# Mutating a nanobody against an archaeal Fido domain

A lone tryptophan, on a loop near the N-terminus, stands out at the edge of a mostly helical binding site. It belongs to the target, an archaeal Fido domain-containing protein. All structures and outcomes here come from structure prediction, and no binding was measured.

Target: MPFWHPSIQDILTAHEVVKENSRVRTEGLKGSREKGLERIQEVLEDARSEDDVYGSAAIYLQKLIEKHPFNDGNKRTAVMITDRFLQENNESFSPHKIQNTDELHYAIKWELPSMSIEETAQWIKTGETPNENTT

Starting nanobody: EVQLAESGGGLVEPGGSLRLSCAASGRTSSIIATGWGRQAPGKQRELVATIYRSGSLYYVDSVKGRFTISRDNAKNTVYLQMNSLKPEDTAVYYCNAISLVHPVIFLMSWGQGTQVTVSS

This is the structural model for those sequences.
């Protein structure tokens, strides 16, 4: 097997962790259960088609947020799934390590929304964003 | 950080029982979920059972009714009681913990694993 990838159940379980530890009042999958699962399946298919671990990680991170399969907690779920995907494949978010969580949170909140999949993959790998050299 | 120490693995006949233990130490107050994963030969590691801080439980379908996860908060220890063991339960069993280290960041920690072998 080339890379470990989460199952649909792994993603649902990650969302349960997020729900248990946030004040999420609207629970579960957005829209019908079938539609929510279809959105997750689309992300899984896209990520599995990548042959680069950071490309797959970028897809999990961006596409789980973009496809919005849950009513709430999509960003936290995406971060948790991406982190687990990297760990199961013997990688991590950039050389800064997960322990530098203030920088990671800032990038996810303020930088990630304007980044392409390729830029996101580079950021996961190196910690560098496209805006570091614009000034 | 969180350190995890597993014990209780071994060789057992089909139909037998084992009890796994996982003691957590370090920054245990950040732990929001503890549980077990397993990796069978030639397969990817899968989550088997989880106990959340709330007391909610998760089991993978293949172990429901046979495995029971429980917790002793005074000892920071989580147990997996494995009954009616089958050859397909043969795997390295890993304790895991999920810690909330930032509002949007969950850190998963894994132990070193303990071998469970179910064989005649």
């Amino acid at each position: 097997m080339p890379f470990w990838h989460p199952s649909i159940q792994d993603i649902l379980t990650a969302h349960e962790v997020v729900k248990e530890n946030s004040r999420v009042r609207t629970e579960g999958l957005k829209g019908s259960r079938e539609k929510g699962l279809e959105r997750i399946q689309e992300v899984l298919e896209d990520a599995r088609s990548e042959d680069d671990v950071y490309g797959s990680a970028a897809i999990y991170l961006q596409k789980l947020i973009e496809k919005h399969p849950f009513n709430d907690g999509n960003k936290r779920t995406a971060v948790m799934i991406t982190d687990r995907f990297l760990q199961e494949n013997n990688e991590s978010f950039s050389p800064h390590k997960i322990q530098n969580t203030d920088e990671l949170h800032y990038a996810i909140k303020w930088e990630l929304p304007s980044m392409s999949i390729e830029e996101t993959a580079q950021w996961i790998k190196t910690g560098e964003t496209p805006n570091e050299n614009t000034t | 950080e969180v350190q995890l120490a597993e014990s209780g693995g071994g060789l057992v006949e089909p139909g037998g029982s084992l009890r796994l233990s996982c003691a957590a130490s370090g920054r245990t107050s950040s732990i929001i979920a503890t549980g077990w994963g397993r990796q069978a030969p030639g397969k990817q590691r899968e989550l088997v059972a989880t106990i959340y801080r709330s007391g909610s439980l998760y089991y993978v379908d293949s172990v429901k009714g046979r495995f029971t996860i429980s917790r002793d908060n005074a000892k920071n220890t989580v147990y997996l009681q494995m009954n009616s063991l089958k050859p397909e339960d043969t795997a390295v069993y890993y304790c895991n913990a999920i810690s909330l280290v930032h509002p949007v960041i969950f850190l998963m920690s894994w132990g070193q694993g303990t071998q469970v072998t179910v064989s005649s």

Numbering is sequential along each chain, with no antibody scheme. The binder's framework meets target Trp4, Arg84 and Glu88, while CDR1 and CDR2 face the helix carrying target Val17. CDR3 reaches across target Met80 toward Arg76 and His105. Each trial mutates the reference, the best design so far.

## Trial 1: H102S + V104I + F106L + M108D

If the binder receives these CDR3 mutations, it is predicted to bind far less strongly. No reliable pose emerges. In the reference, His102 hydrogen-bonds to target Asp102 and Phe106 covers target Val17, Val18 and Met80, but no single change can be blamed.

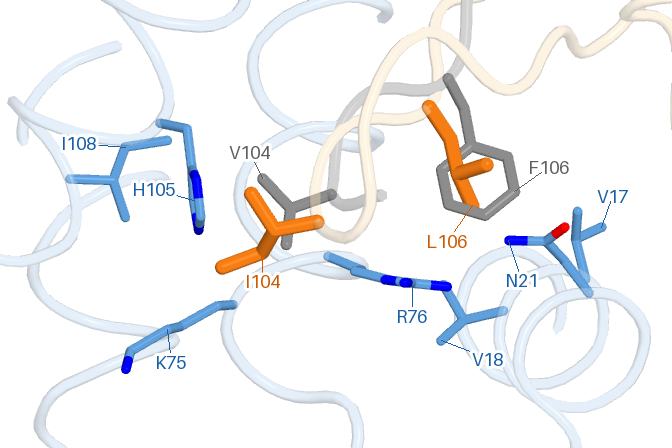
F106L and V104I near target Val18 and Arg76, with old side chains gray, new ones orange and target residues blue. Throughout, dashed lines are the polar contacts of just the one model drawn; the description keeps to bonds found in a majority of the models.

## Trial 2: Y52H + P103I + I105W + F106I

This set may render the binder less potent than the reference. Binder Trp105 reaches additional target residues, Val79 and Phe93, but Ile106 gives up target Val17 and Ile103 loses the backbone hydrogen bond to target Arg76. The extra packing apparently fails to compensate.

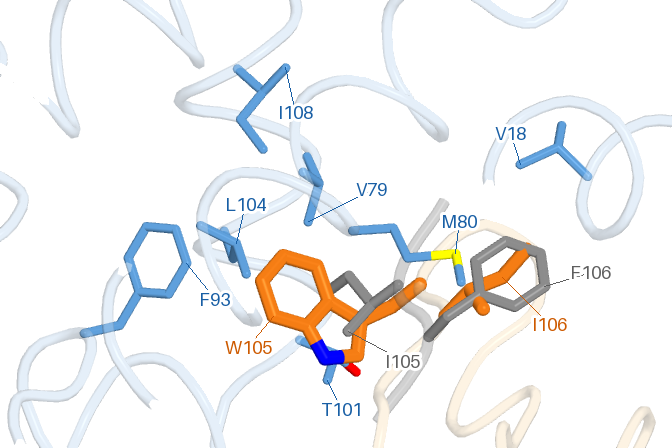
I105W and F106I with target Val18, Val79, Met80 and Phe93.

## Trial 3: Y52E + S56F + I98V + P103L

Put simply, these mutations make the modelled binder stick far less tightly. Its placement becomes uncertain. Binder Glu52 would bring negative charge near target Glu20, and Phe56 lacks the hydroxyl that bonded to it, though neither explanation is tested alone.

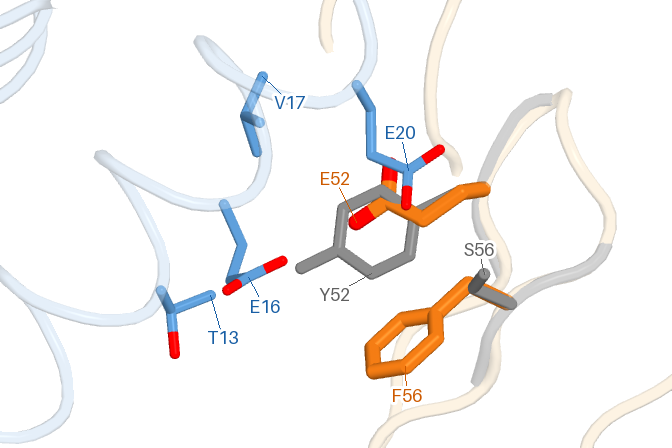
Y52E and S56F, laid onto the earlier pose, with target Val17 and Glu20.

## Trial 4: P103D

Predicted engagement of the target intensifies greatly with P103D, which becomes the reference. The contacts do not explain this: binder Asp103 only grazes target Ser22, and proline's backbone hydrogen bond to target Arg76 disappears. Replacing proline may free CDR3, and an acid may suit the nearby basic residues.

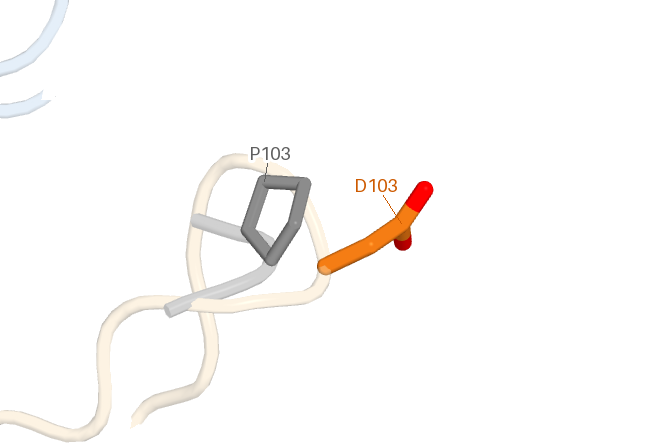
P103D, with no target residue close enough to be drawn.

## Trial 5: R27K + L100I + V101S + D103F

With these mutations, the binder appears in the model to bind far less tightly. Binder Phe103 rests on target His105, but His102 loses its contacts with target Asp102 and His105, and Ser101 leaves target Thr101. Removing the aspartate is one plausible cause among several.

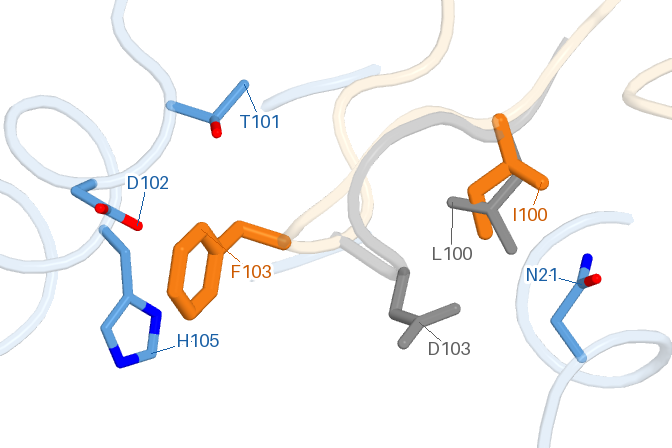
D103F and L100I with target Asn21 and His105, the old binder laid onto the new pose.

## Trial 6: I98M + V101Q + L107Y

Given these mutations, the binder is expected to bind less strongly. Its longer Met98 adds target Thr13 and Val17, but the pose shifts. Binder Gln101 and Tyr107 drop the contacts their predecessors made with target Thr101 and Asp83.

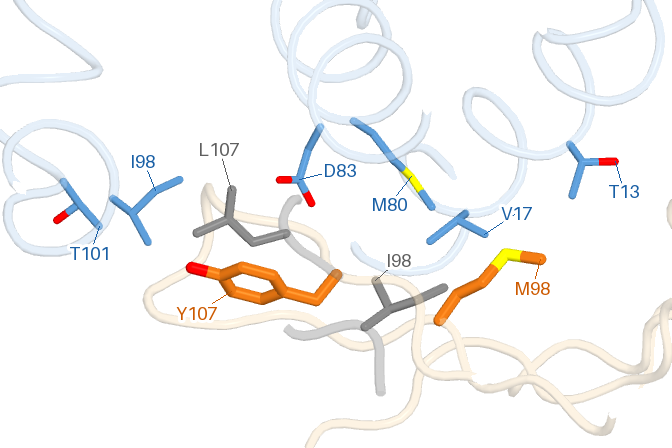
I98M and L107Y with target Val17, Met80 and Asp83.

## Trial 7: L100T + V104T + I105L

This combination may lower predicted potency relative to the reference. Binder Thr104 only brushes target Arg76, where valine packed, and Leu105 comes away from target Leu104 and His105. The CDR3 tip seems to lose nonpolar contact.

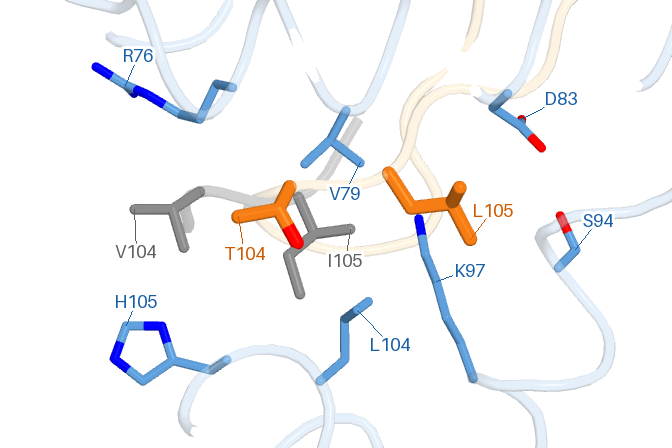
I105L and V104T with target Arg76, Leu104 and His105.

## Trial 8: Y52L + I98V + L100D + V104I

In short, these mutations make the binder stick more tightly in the prediction, and all are carried forward. Binder Ile104 extends from target Arg76 to Lys75, His105 and Ile108. Binder Leu52 adds target Glu16 and Glu20 to Val17, Val98 keeps target Met80, and Asp100 makes no lasting contact. Broader packing is a reasonable explanation, although credit cannot be divided.

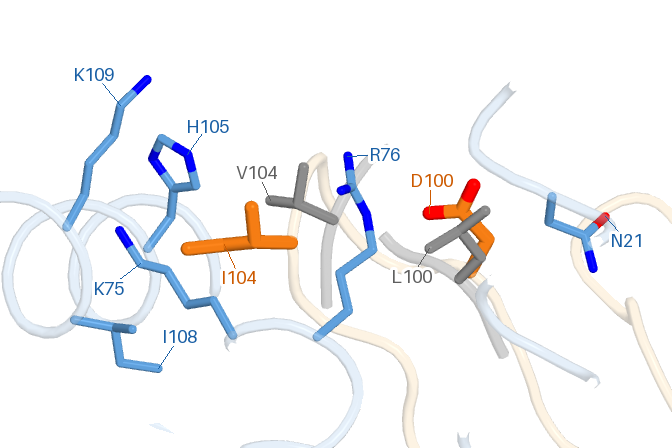
V104I and L100D with target Asn21, Arg76, His105 and Ile108.

## Trial 9: D103W

Computed engagement of the target wanes with D103W. In the current reference, binder Asp103 forms a salt bridge and backbone hydrogen bond with target Arg76, and a hydrogen bond with target His105. Tryptophan merely packs against both, suggesting that bulk cannot replace those polar interactions.

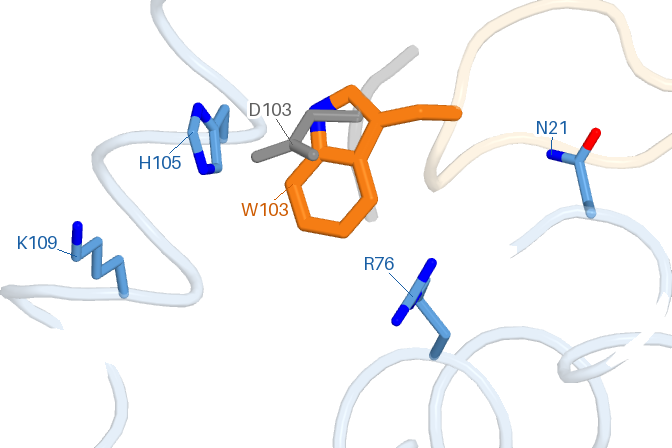
D103W with target Arg76, His105 and Lys109.

## Trial 10: L52Y + D103E + I105M

With this trio, the modelled binder appears to hold less tightly. Binder Tyr52 touches the same residues as leucine. The longer Glu103 moves the salt bridge from target Arg76 to Lys109, and Met105 loses target Val79. Preserving the charge is not enough to rescue this combination.

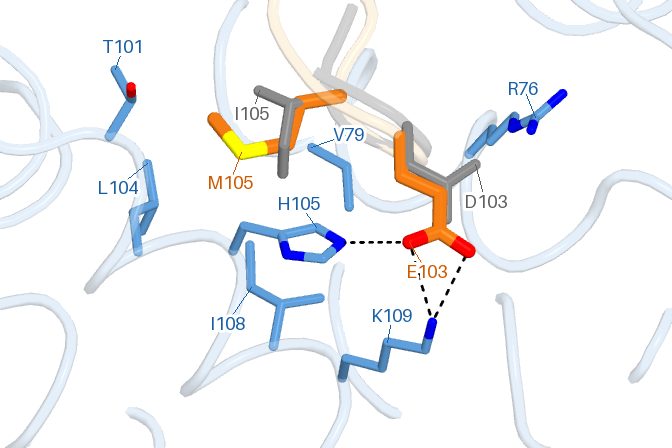
I105M and D103E with target Arg76, Val79 and Lys109.

## Trial 11: H102T + F106L + M108Q

If mutated this way, the binder is predicted to bind less strongly. Its Thr102 trades histidine's contacts for a backbone hydrogen bond to target Arg76, while its Asp103 loses the salt bridge there. Binder Leu106 releases target Asn21. Binder Gln108 adds a hydrogen bond to the backbone of target Met80, evidently without offsetting the losses.

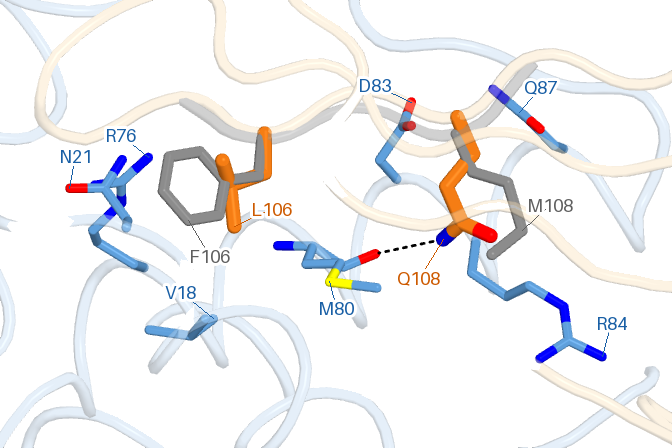
F106L and M108Q with target Val18, Met80 and Arg84.

## Trial 12: I105M

I105M may leave the binder less potent than the reference, by prediction. Methionine keeps target Val79, Leu104 and His105 and adds Thr101, so its contacts offer no clear reason. A flexible side chain may brace the loop less well than branched isoleucine. This mutation could also account for the result of trial 10.

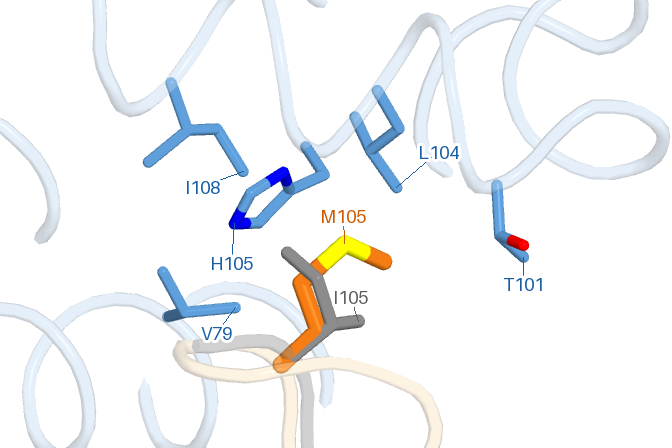
I105M with target Val79, Thr101, Leu104 and His105.

## Trial 13: L52R + S54R + V101F + I105L

Put simply, the modelled binder sticks about as well as before, and the reference stays. Binder Arg52 keeps leucine's partners and Arg54 gains hydrogen bonds with target Glu20, though neither forms a salt bridge. Binder Phe101 stays on target Thr101, Leu105 exchanges target Val79 for Thr101, and Asp103 leaves target His105. Gains and losses may cancel.

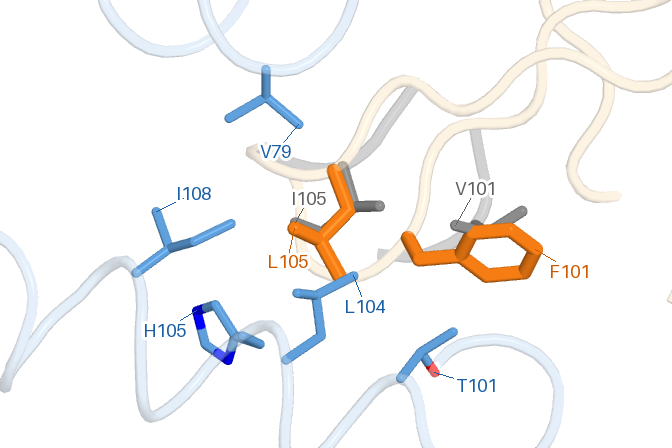
I105L and V101F with target Thr101, Leu104 and His105.

## Trial 14: L107H

Predicted engagement persists essentially unchanged with L107H, which is not carried forward. Binder His107 hydrogen-bonds to target Asp83, where leucine packed. Either kind of contact seems acceptable here.

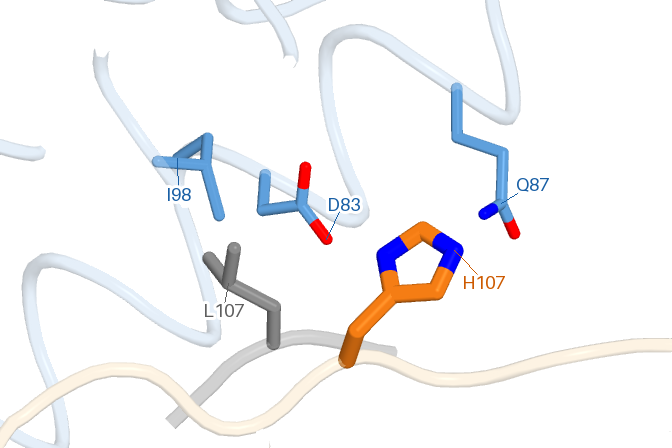
L107H with target Asp83 and Gln87.

## Trial 15: A33Y + L52A + S54E + F106W

With these mutations, the binder appears far weaker in the prediction. Its Ala52 abandons target Glu16, Val17 and Glu20, and Glu54 puts an acid where serine approached target Glu20. Binder Tyr33 still meets target Val17 but may crowd it, while Trp106 adds only target Ser22.

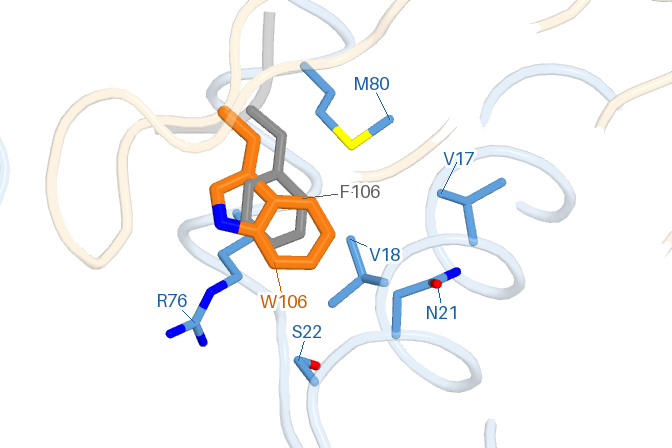
F106W with target Val18, Asn21, Ser22 and Met80.

## Trial 16: D100V + H102T + F106L

If the binder takes these mutations, it is expected to bind more strongly, and it becomes the reference. Binder Val100 packs against target Asn21, where aspartate had no steady partner, and Thr102 hydrogen-bonds to target His105. Binder Leu106 retains only target Val18, while Ile104 and Ile105 gain target Lys109 and Ile108, respectively. H102T and F106L also appeared in trial 11, so their value seems to depend on the accompanying mutation.

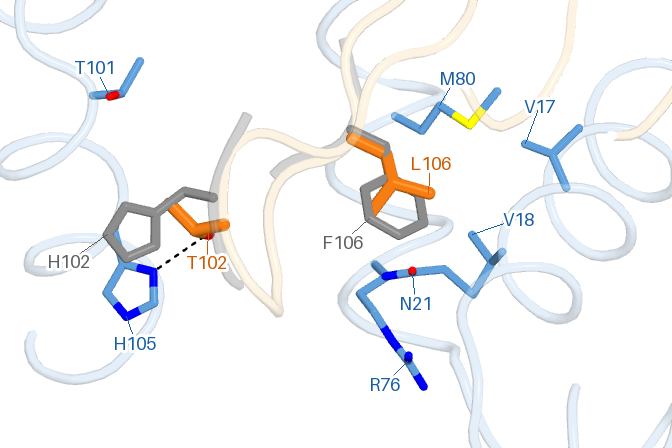
F106L and H102T with target Val18, Met80 and His105.

## Trial 17: A33L

A33L may render the binder far less potent, according to the model. Leucine still touches target Val17, but binder Leu52 loses that residue and binder Tyr58 loses its hydrogen bond to target Glu16. Extra bulk in CDR1 probably displaces CDR2, consistent with the A33Y variant in trial 15.

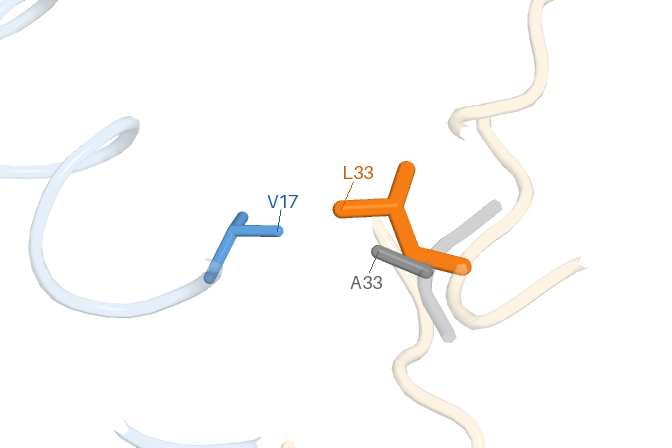
A33L with target Val17.

## Trial 18: I32R + T50I + T102G

Simply put, these mutations loosen the binder's predicted grip. Its Arg32 moves from target Val17 and Glu20 to Asn21, Gly102 forfeits the hydrogen bond to target His105, and Ile50 remains marginal at target Thr13. Either of the first two changes could be responsible.

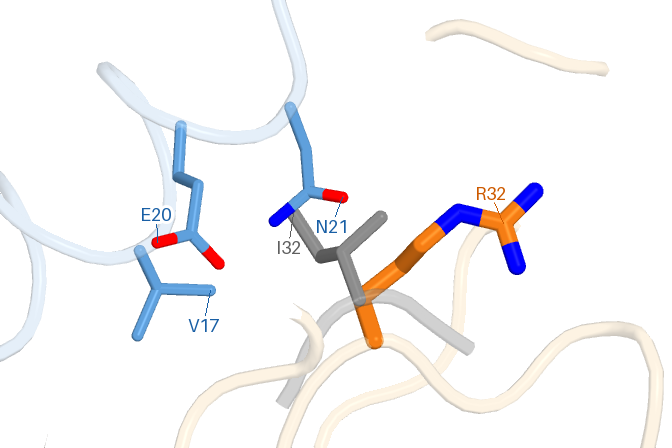
I32R with target Val17, Glu20 and Asn21.

## What the predictions favor

The best design comes from trial 16 and is predicted to bind far better than the start, with a confidently modelled interface. It carries Y52L + I98V + L100V + H102T + P103D + V104I + F106L.

Final nanobody: EVQLAESGGGLVEPGGSLRLSCAASGRTSSIIATGWGRQAPGKQRELVATILRSGSLYYVDSVKGRFTISRDNAKNTVYLQMNSLKPEDTAVYYCNAVSVVTDIILLMSWGQGTQVTVSS

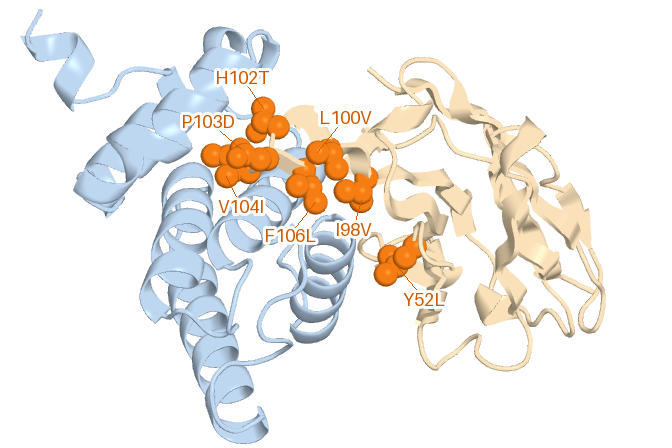
The final complex, with the target pale blue, the binder pale orange and side chains that differ from the start as orange spheres.

Around target Val17 and Val18, the predictions favor aliphatic side chains: binder Ile32, Ala33, Leu52, Val98 and Leu106, with Val100 on target Asn21. Polar binder Ser54 and Tyr58 supply hydrogen bonds to target Glu20 and Glu16. The unmutated framework holds target Trp4, and binder Arg45 pairs with target Glu88.

At the CDR3 tip, they favor binder Thr102 bonding to target His105, and branched Ile104 and Ile105 against target His105 and Ile108. Aspartate at binder position 103 gives the clearest single gain, although it has no steady contact in the final model. Position 107 accepts leucine or histidine.

The predictions argue against bulk at binder position 33, large hydrophobic residues at 103 and methionine at 105. Acids facing target Glu20 also look unfavorable, though they were tried only in combinations.